# Shaping a minibinder for acyl carrier protein

The target is acyl carrier protein from Synechococcus sp.

Target sequence: MSQEILEKVRSIVAEQLSVDAAEVKPESNFQNDLGADSLDTVELVMALEEAFDIEIPDEAAEGIATVGDAVSYIQEKKG

Starting binder: SRRLRRAILLYITATEELIELIIEAYKNGTLEDPETREEIEKKYERVERIREKLREAIEEEIEELLQ

Every structure and every effect on binding described here is computed, not measured.

## Along the target's L39 to E50 stretch

Q: Round 1 makes K53->M/E56->K in the binder. K53 forms a salt bridge with target E50, while E56 has no lasting contact. Does the variant gain or lose affinity?

A: It gains predicted affinity and becomes the running best. M53 lies against target E43 and M46, and K56 grazes target E50. Binder R3 also picks up salt bridges to target E49 and E50 and a hydrogen bond to the M46 backbone. Both the packing and the new pairing may help, though neither mutation is tested alone.

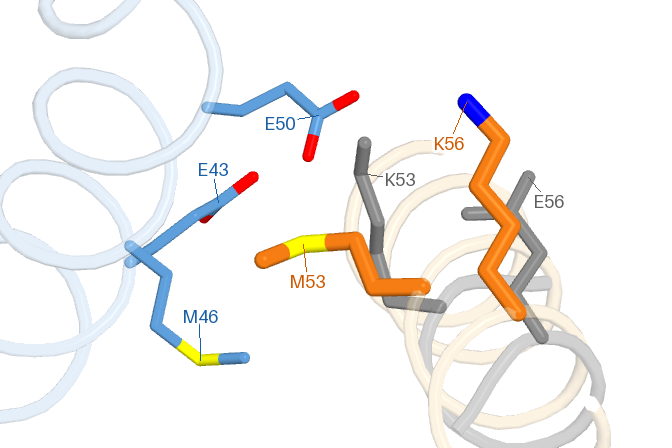
K53->M/E56->K beside target E43, M46 and E50, with old side chains gray, new ones orange and target residues blue. Only one of the repeated predictions is pictured each time, with dashes for its possible hydrogen bonds; only those that persist from model to model count as bonds in the text.

Q: Binder A14 only brushes target L39. How should A14->E rank against the running best?

A: Far below it, with no reliable bound arrangement predicted. A longer, charged side chain probably fits badly beside the target's greasy L39 and acidic D37.

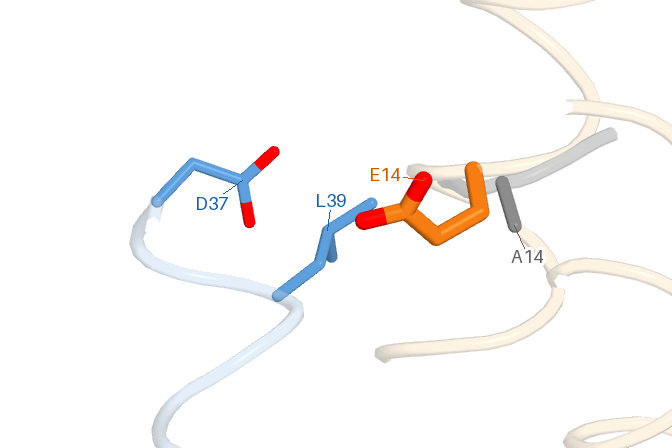
A14->E laid onto the earlier design's pose, near target D37 and L39.

Q: Binder M53 rests on target E43 and M46. Would M53->F bind more tightly or more loosely?

A: Neither; it is predicted to bind about as well, and methionine stays. The ring meets target M46, A47 and E50, while binder R3 loses its bridge to E50, perhaps an even trade.

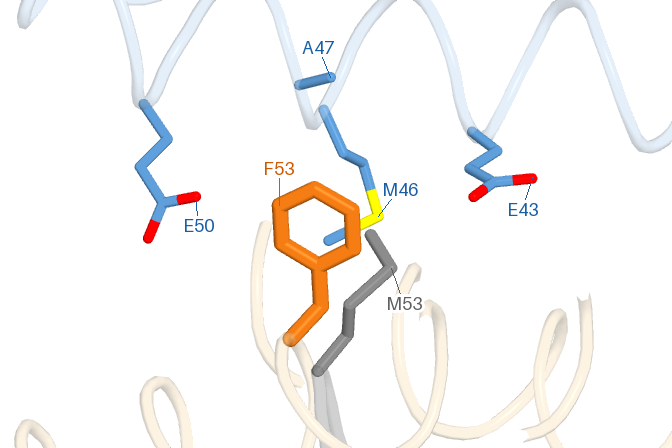
M53->F with target E43, M46, A47 and E50.

Q: Binder T13 sits against target L39. Does T13->L gain or lose affinity?

A: It gains predicted affinity and is carried forward. L13 touches the same target residue, so the likely benefit is a better match, with one leucine meeting another where a small polar side chain used to be.

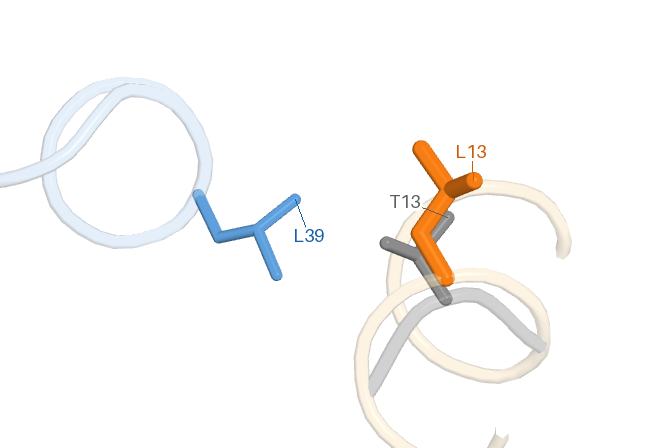
T13->L beside target L39.

## The binder's paired helices

Q: On helix 1, R6 bridges to target E49 and D58, hydrogen-bonds to the I56 backbone and leans on V42 and M46. Binder L10 nestles against target L39, V42 and E43. Where should R6->F/L10->Y rank?

A: Far below the running best in predicted binding. No trustworthy complex emerges. Phenylalanine cannot replace arginine's polar bonds, and tyrosine may crowd the leucine's site, but either mutation could be responsible.

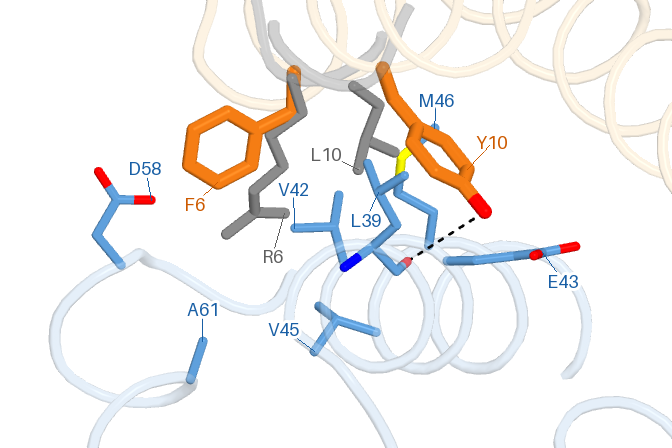
R6->F/L10->Y among target L39, V42, E43, V45, M46, D58 and A61.

Q: On binder helix 2, R46 pairs with target D37 and D40 and lies against L39. Would you expect R46->Y to bind more tightly or more loosely?

A: Much more loosely, the prediction says, and the binder finds no convincing placement. The salt bridges cannot survive, but that need not be the cause: a broad, rigid ring may simply fit poorly here.

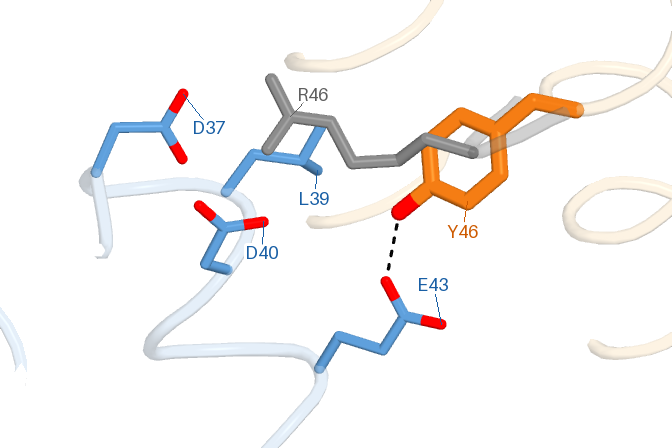
R46->Y with target D37, L39, D40 and E43.

Q: Binder K42 makes no regular contact with the target. Does K42->R gain or lose affinity?

A: Neither; computed affinity is about the same, and the mutation is set aside. Arginine finds no steady partner either, so a swap that preserves charge plausibly matters little.

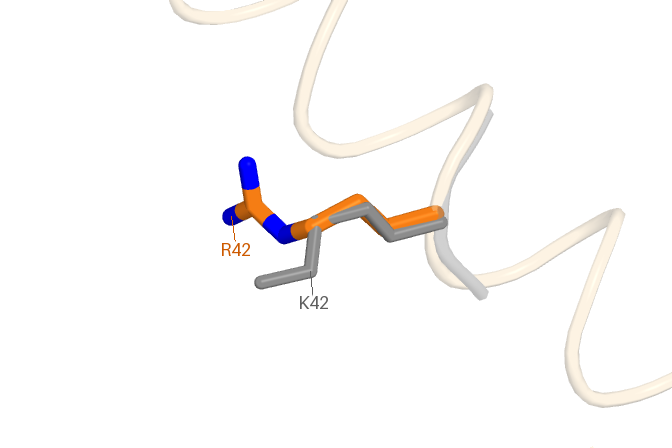
K42->R, with no target residue near enough to draw.

Q: In the running best, L10 touches target L39, V42 and E43, and binder K56 now forms a salt bridge with target E50. How should L10->I/K56->H rank?

A: About level in the prediction, so neither mutation is kept. I10 holds the same neighbors, H56 lets go of the target, and binder E60 ends up near the like-charged target E50. The K56 bridge seems dispensable, unless isoleucine is offsetting its loss.

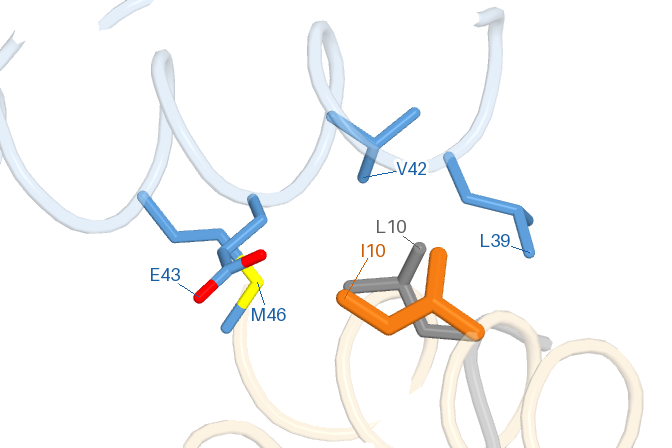
L10->I against target L39, V42, E43 and M46.

## The target's acidic patches

Q: Round 9 makes R2->Y/R6->V/A14->K/R46->G. Binder R2 bridges to target E49 and E55 and rests on P57. Binder R6 bridges to target E49 and D58 and rests on V42 and M46, and both arginines bond to the target's I56 backbone. Binder A14 and R46 touch target L39, with R46 also pairing with target D37 and D40. Is binding tighter or looser?

A: Far looser in the prediction, with no dependable pose. Removing three arginines that face acidic residues is a likely cause, though the individual costs cannot be separated.

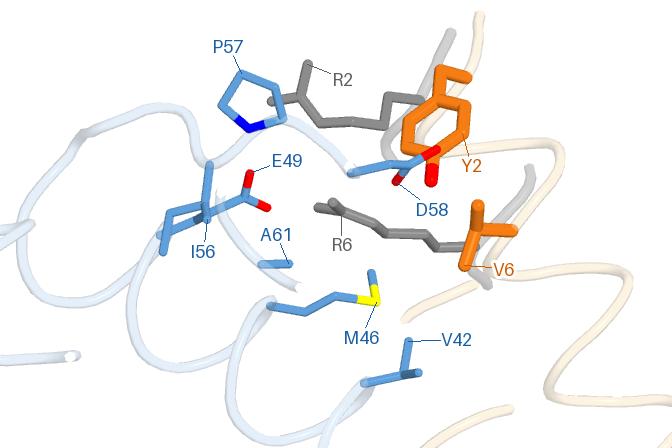
R6->V and R2->Y laid onto the earlier design's pose, near target V42, M46, E49, I56, P57 and D58.

Q: Now take R2->Y/R3->V/E17->T/R49->Q. R2 has the contacts just described, and binder R3 engages target M46, E49 and E50. Binder E17 sits near the like-charged target D37, and binder R49 bridges to target E43. Is affinity gained or lost?

A: Predicted affinity falls steeply, and the complex cannot be placed with confidence. Any relief from removing E17's charge is presumably outweighed by the loss of the arginines' salt bridges.

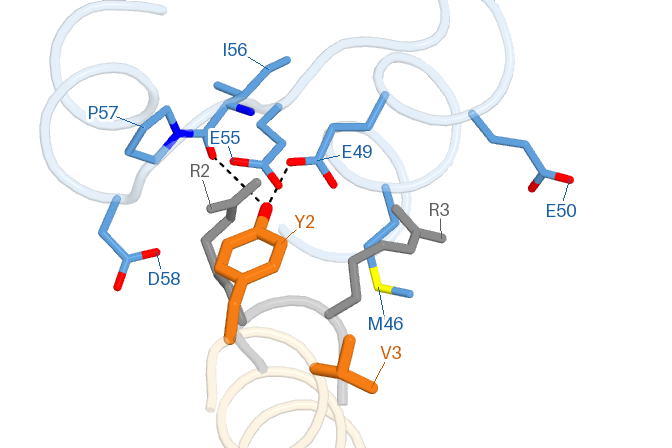
R2->Y and R3->V with target M46, E49, E50, E55, I56, P57 and D58.

Q: Round 11 makes I8->T/L31->M/K42->R/R46->Q. Binder I8 in helix 1, L31 in the loop and K42 in helix 2 lack steady contacts, while R46 holds target D37, D40 and L39. Where should this variant rank?

A: Above the running best in predicted binding, and all four mutations are carried forward. Q46 hydrogen-bonds to target D40 and E43, R42 skims target S18, and T8 and M31 remain unengaged. Glutamine's flexible, polar side chain may suit this patch even without a charge, but it cannot be given sole credit.

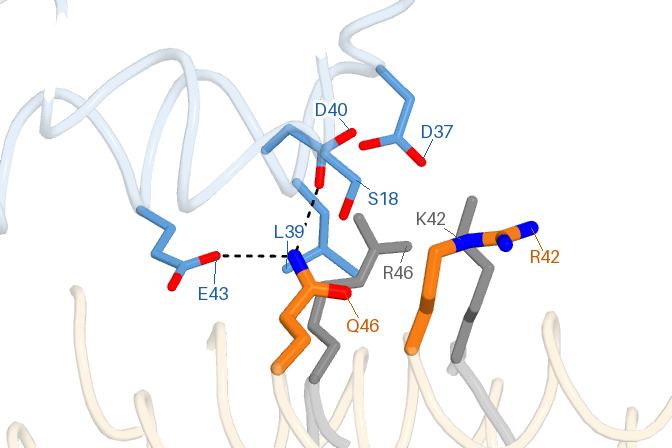
R46->Q and K42->R near target S18, D37, L39, D40 and E43.

## Around target L39 and the rim of the interface

Q: Binder L13 and E17 lie against target L39, which A14 just reaches, and E17 is also near target D37. Binder Q46 bonds to target D40 and E43. Would L13->M/A14->I/E17->P/Q46->M bind more tightly or more loosely?

A: Far more loosely, as modelled, with no credible bound structure. Proline may disrupt helix 1, isoleucine may crowd position 14, and methionine cannot reproduce glutamine's hydrogen bonds.

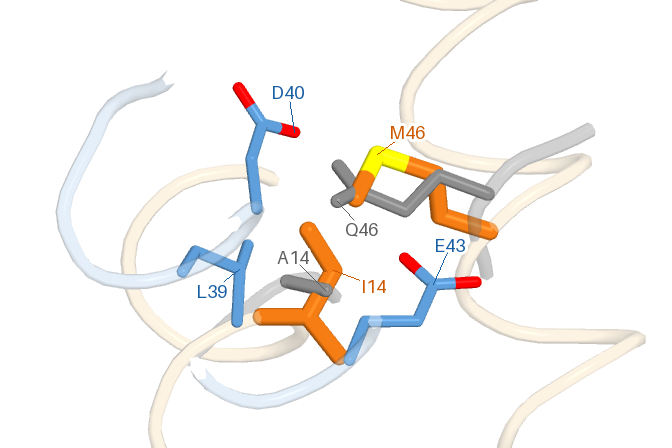
Q46->M and A14->I beside target L39, D40 and E43.

Q: Binder Y11 has no stable partner on the target. Does Y11->F gain or lose affinity?

A: Neither; predicted affinity hardly moves, and tyrosine stays. F11 is equally unengaged, which suggests that the hydroxyl adds little to binding.

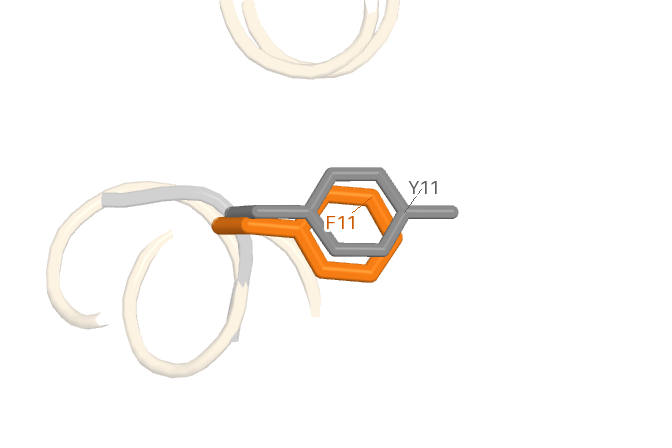
Y11->F, with no target residue close enough to show.

Q: Binder E17 rests on target L39 close to D37, while binder Y26 makes no lasting contact. How should E17->Q/Y26->I rank?

A: Roughly level with the running best in the computation, so the pair is dropped. Q17 only brushes target D37 and L39, and I26 finds no partner. Reduced repulsion may be balanced by reduced packing.

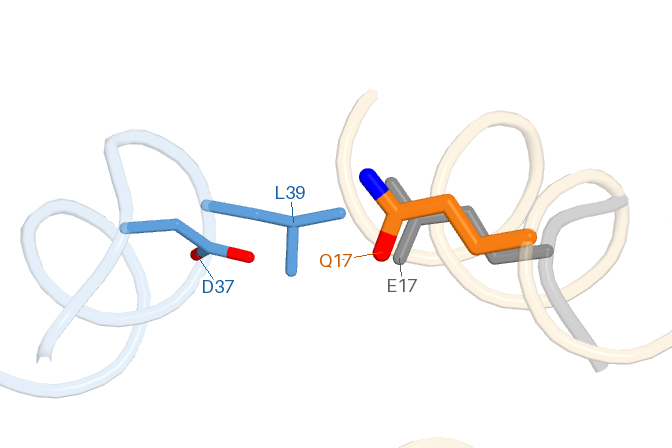
E17->Q near target D37 and L39.

Q: R55, on binder helix 2, has no steady hold on the target. Would R55->E bind more tightly or more loosely?

A: More loosely, according to the prediction. The new glutamate has no steady contact either, so contacts do not explain the result. Added negative charge may be unwelcome near this acidic target even at a distance.

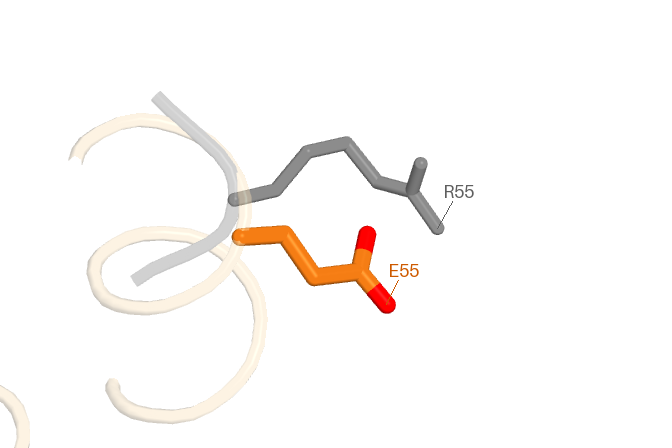
R55->E, with no target residue within drawing range.

Q: Binder I50 now makes only glancing contact with target E43. Does I50->F gain or lose affinity?

A: It loses predicted affinity. F50 settles against target L39 and E43, and binder K43 gains a bridge to target D37. However, binder R3 loses its packing and backbone bond to target M46 and its bridge to E49. The larger ring may shift the binder, buying local contact at a greater cost elsewhere.

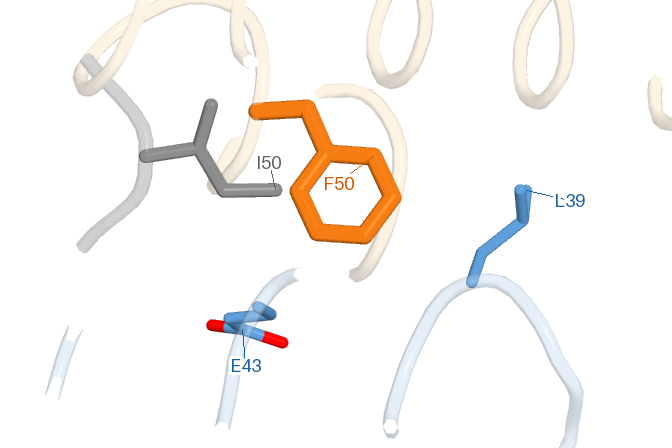
I50->F beside target L39 and E43.

Q: Binder L13 presses against target L39, and its neighbor A14 touches that residue lightly. Where should L13->F/A14->N rank?

A: Far below the running best, with no reliable pose predicted. Both side chains grow, so crowding is plausible. Every variant that enlarges A14 has fared badly, although only A14->E tests that position alone.

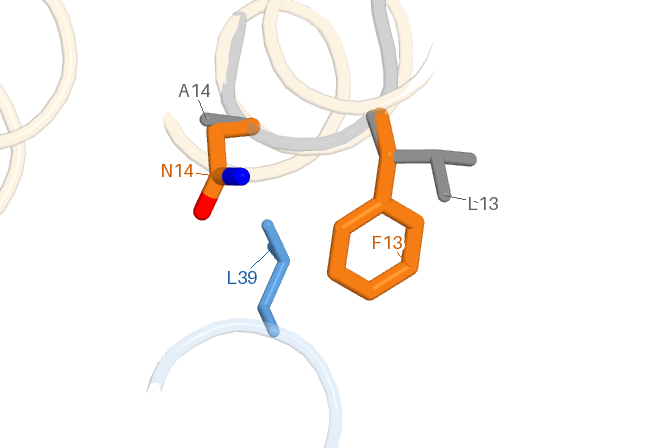
L13->F/A14->N laid onto the earlier design's pose, beside target L39.

## Between target M46 and D58

Q: Round 18 makes R6->L/T15->V/E38->K/R51->E. Of these binder residues, only R6 steadily engages the target, through V42, M46, E49, D58 and the I56 backbone. Would you say binding becomes tighter or looser?

A: Looser, by prediction. L6 keeps only the packing on target M46. Binder R2 trades target E55 and P57 for a bridge to D58, while binder R5 loses its own bridge there. Leucine's inability to make arginine's polar bonds is a likely cause, though the other mutations may contribute.

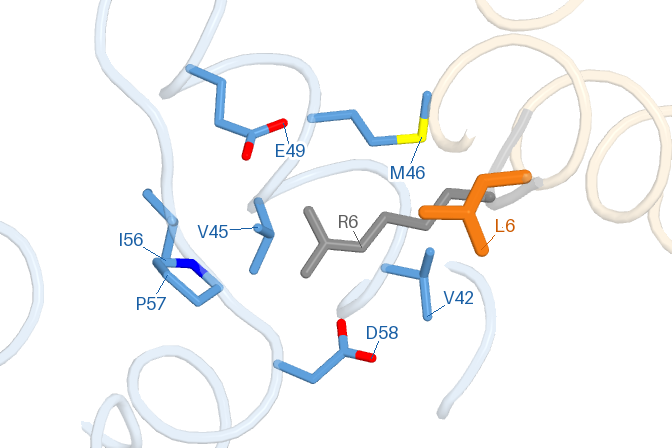
R6->L among target V42, V45, M46, E49, I56, P57 and D58.

## The whole interface

The best design overall comes from round 11 and is predicted to bind far better than the start. It carries I8->T/T13->L/L31->M/K42->R/R46->Q/K53->M/E56->K.

Final binder: SRRLRRATLLYILATEELIELIIEAYKNGTMEDPETREEIERKYEQVERIREMLRKAIEEEIEELLQ

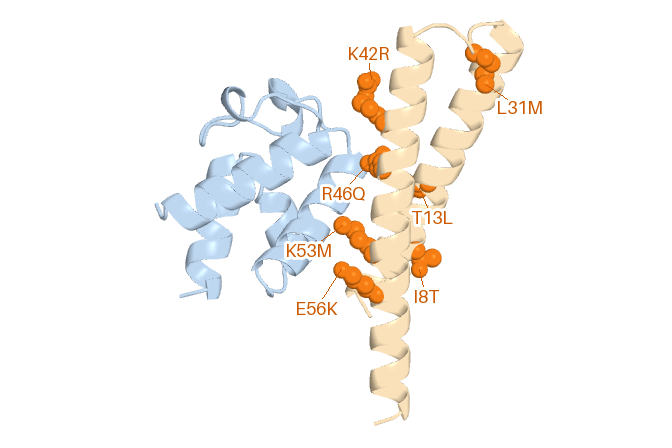
The final complex, with the target pale blue, the binder pale orange and side chains that differ from the start as orange spheres.

The predictions favor a binder that combines positive charge with moderately sized nonpolar side chains. Arginines at binder positions 2, 3, 5 and 6 meet target E49, E55 and D58, with R3 and R6 also bonding to the target's backbone. Leucines at 10 and 13 together cover target L39 and V42, and isoleucine appears acceptable at 10. Beside them, position 14 fares best as a small alanine.

On helix 2, the favored design uses glutamine at 46 to hydrogen-bond with target D40 and E43, and arginine at 49 to pair with E43. Methionine at 53 covers target M46, where phenylalanine does about as well. Binder K56 pairs with target E50 but seems less important.

The predictions argue against stripping the arginines from the start of helix 1, enlarging position 14, placing aromatic rings at 46 or 50, and making position 55 acidic.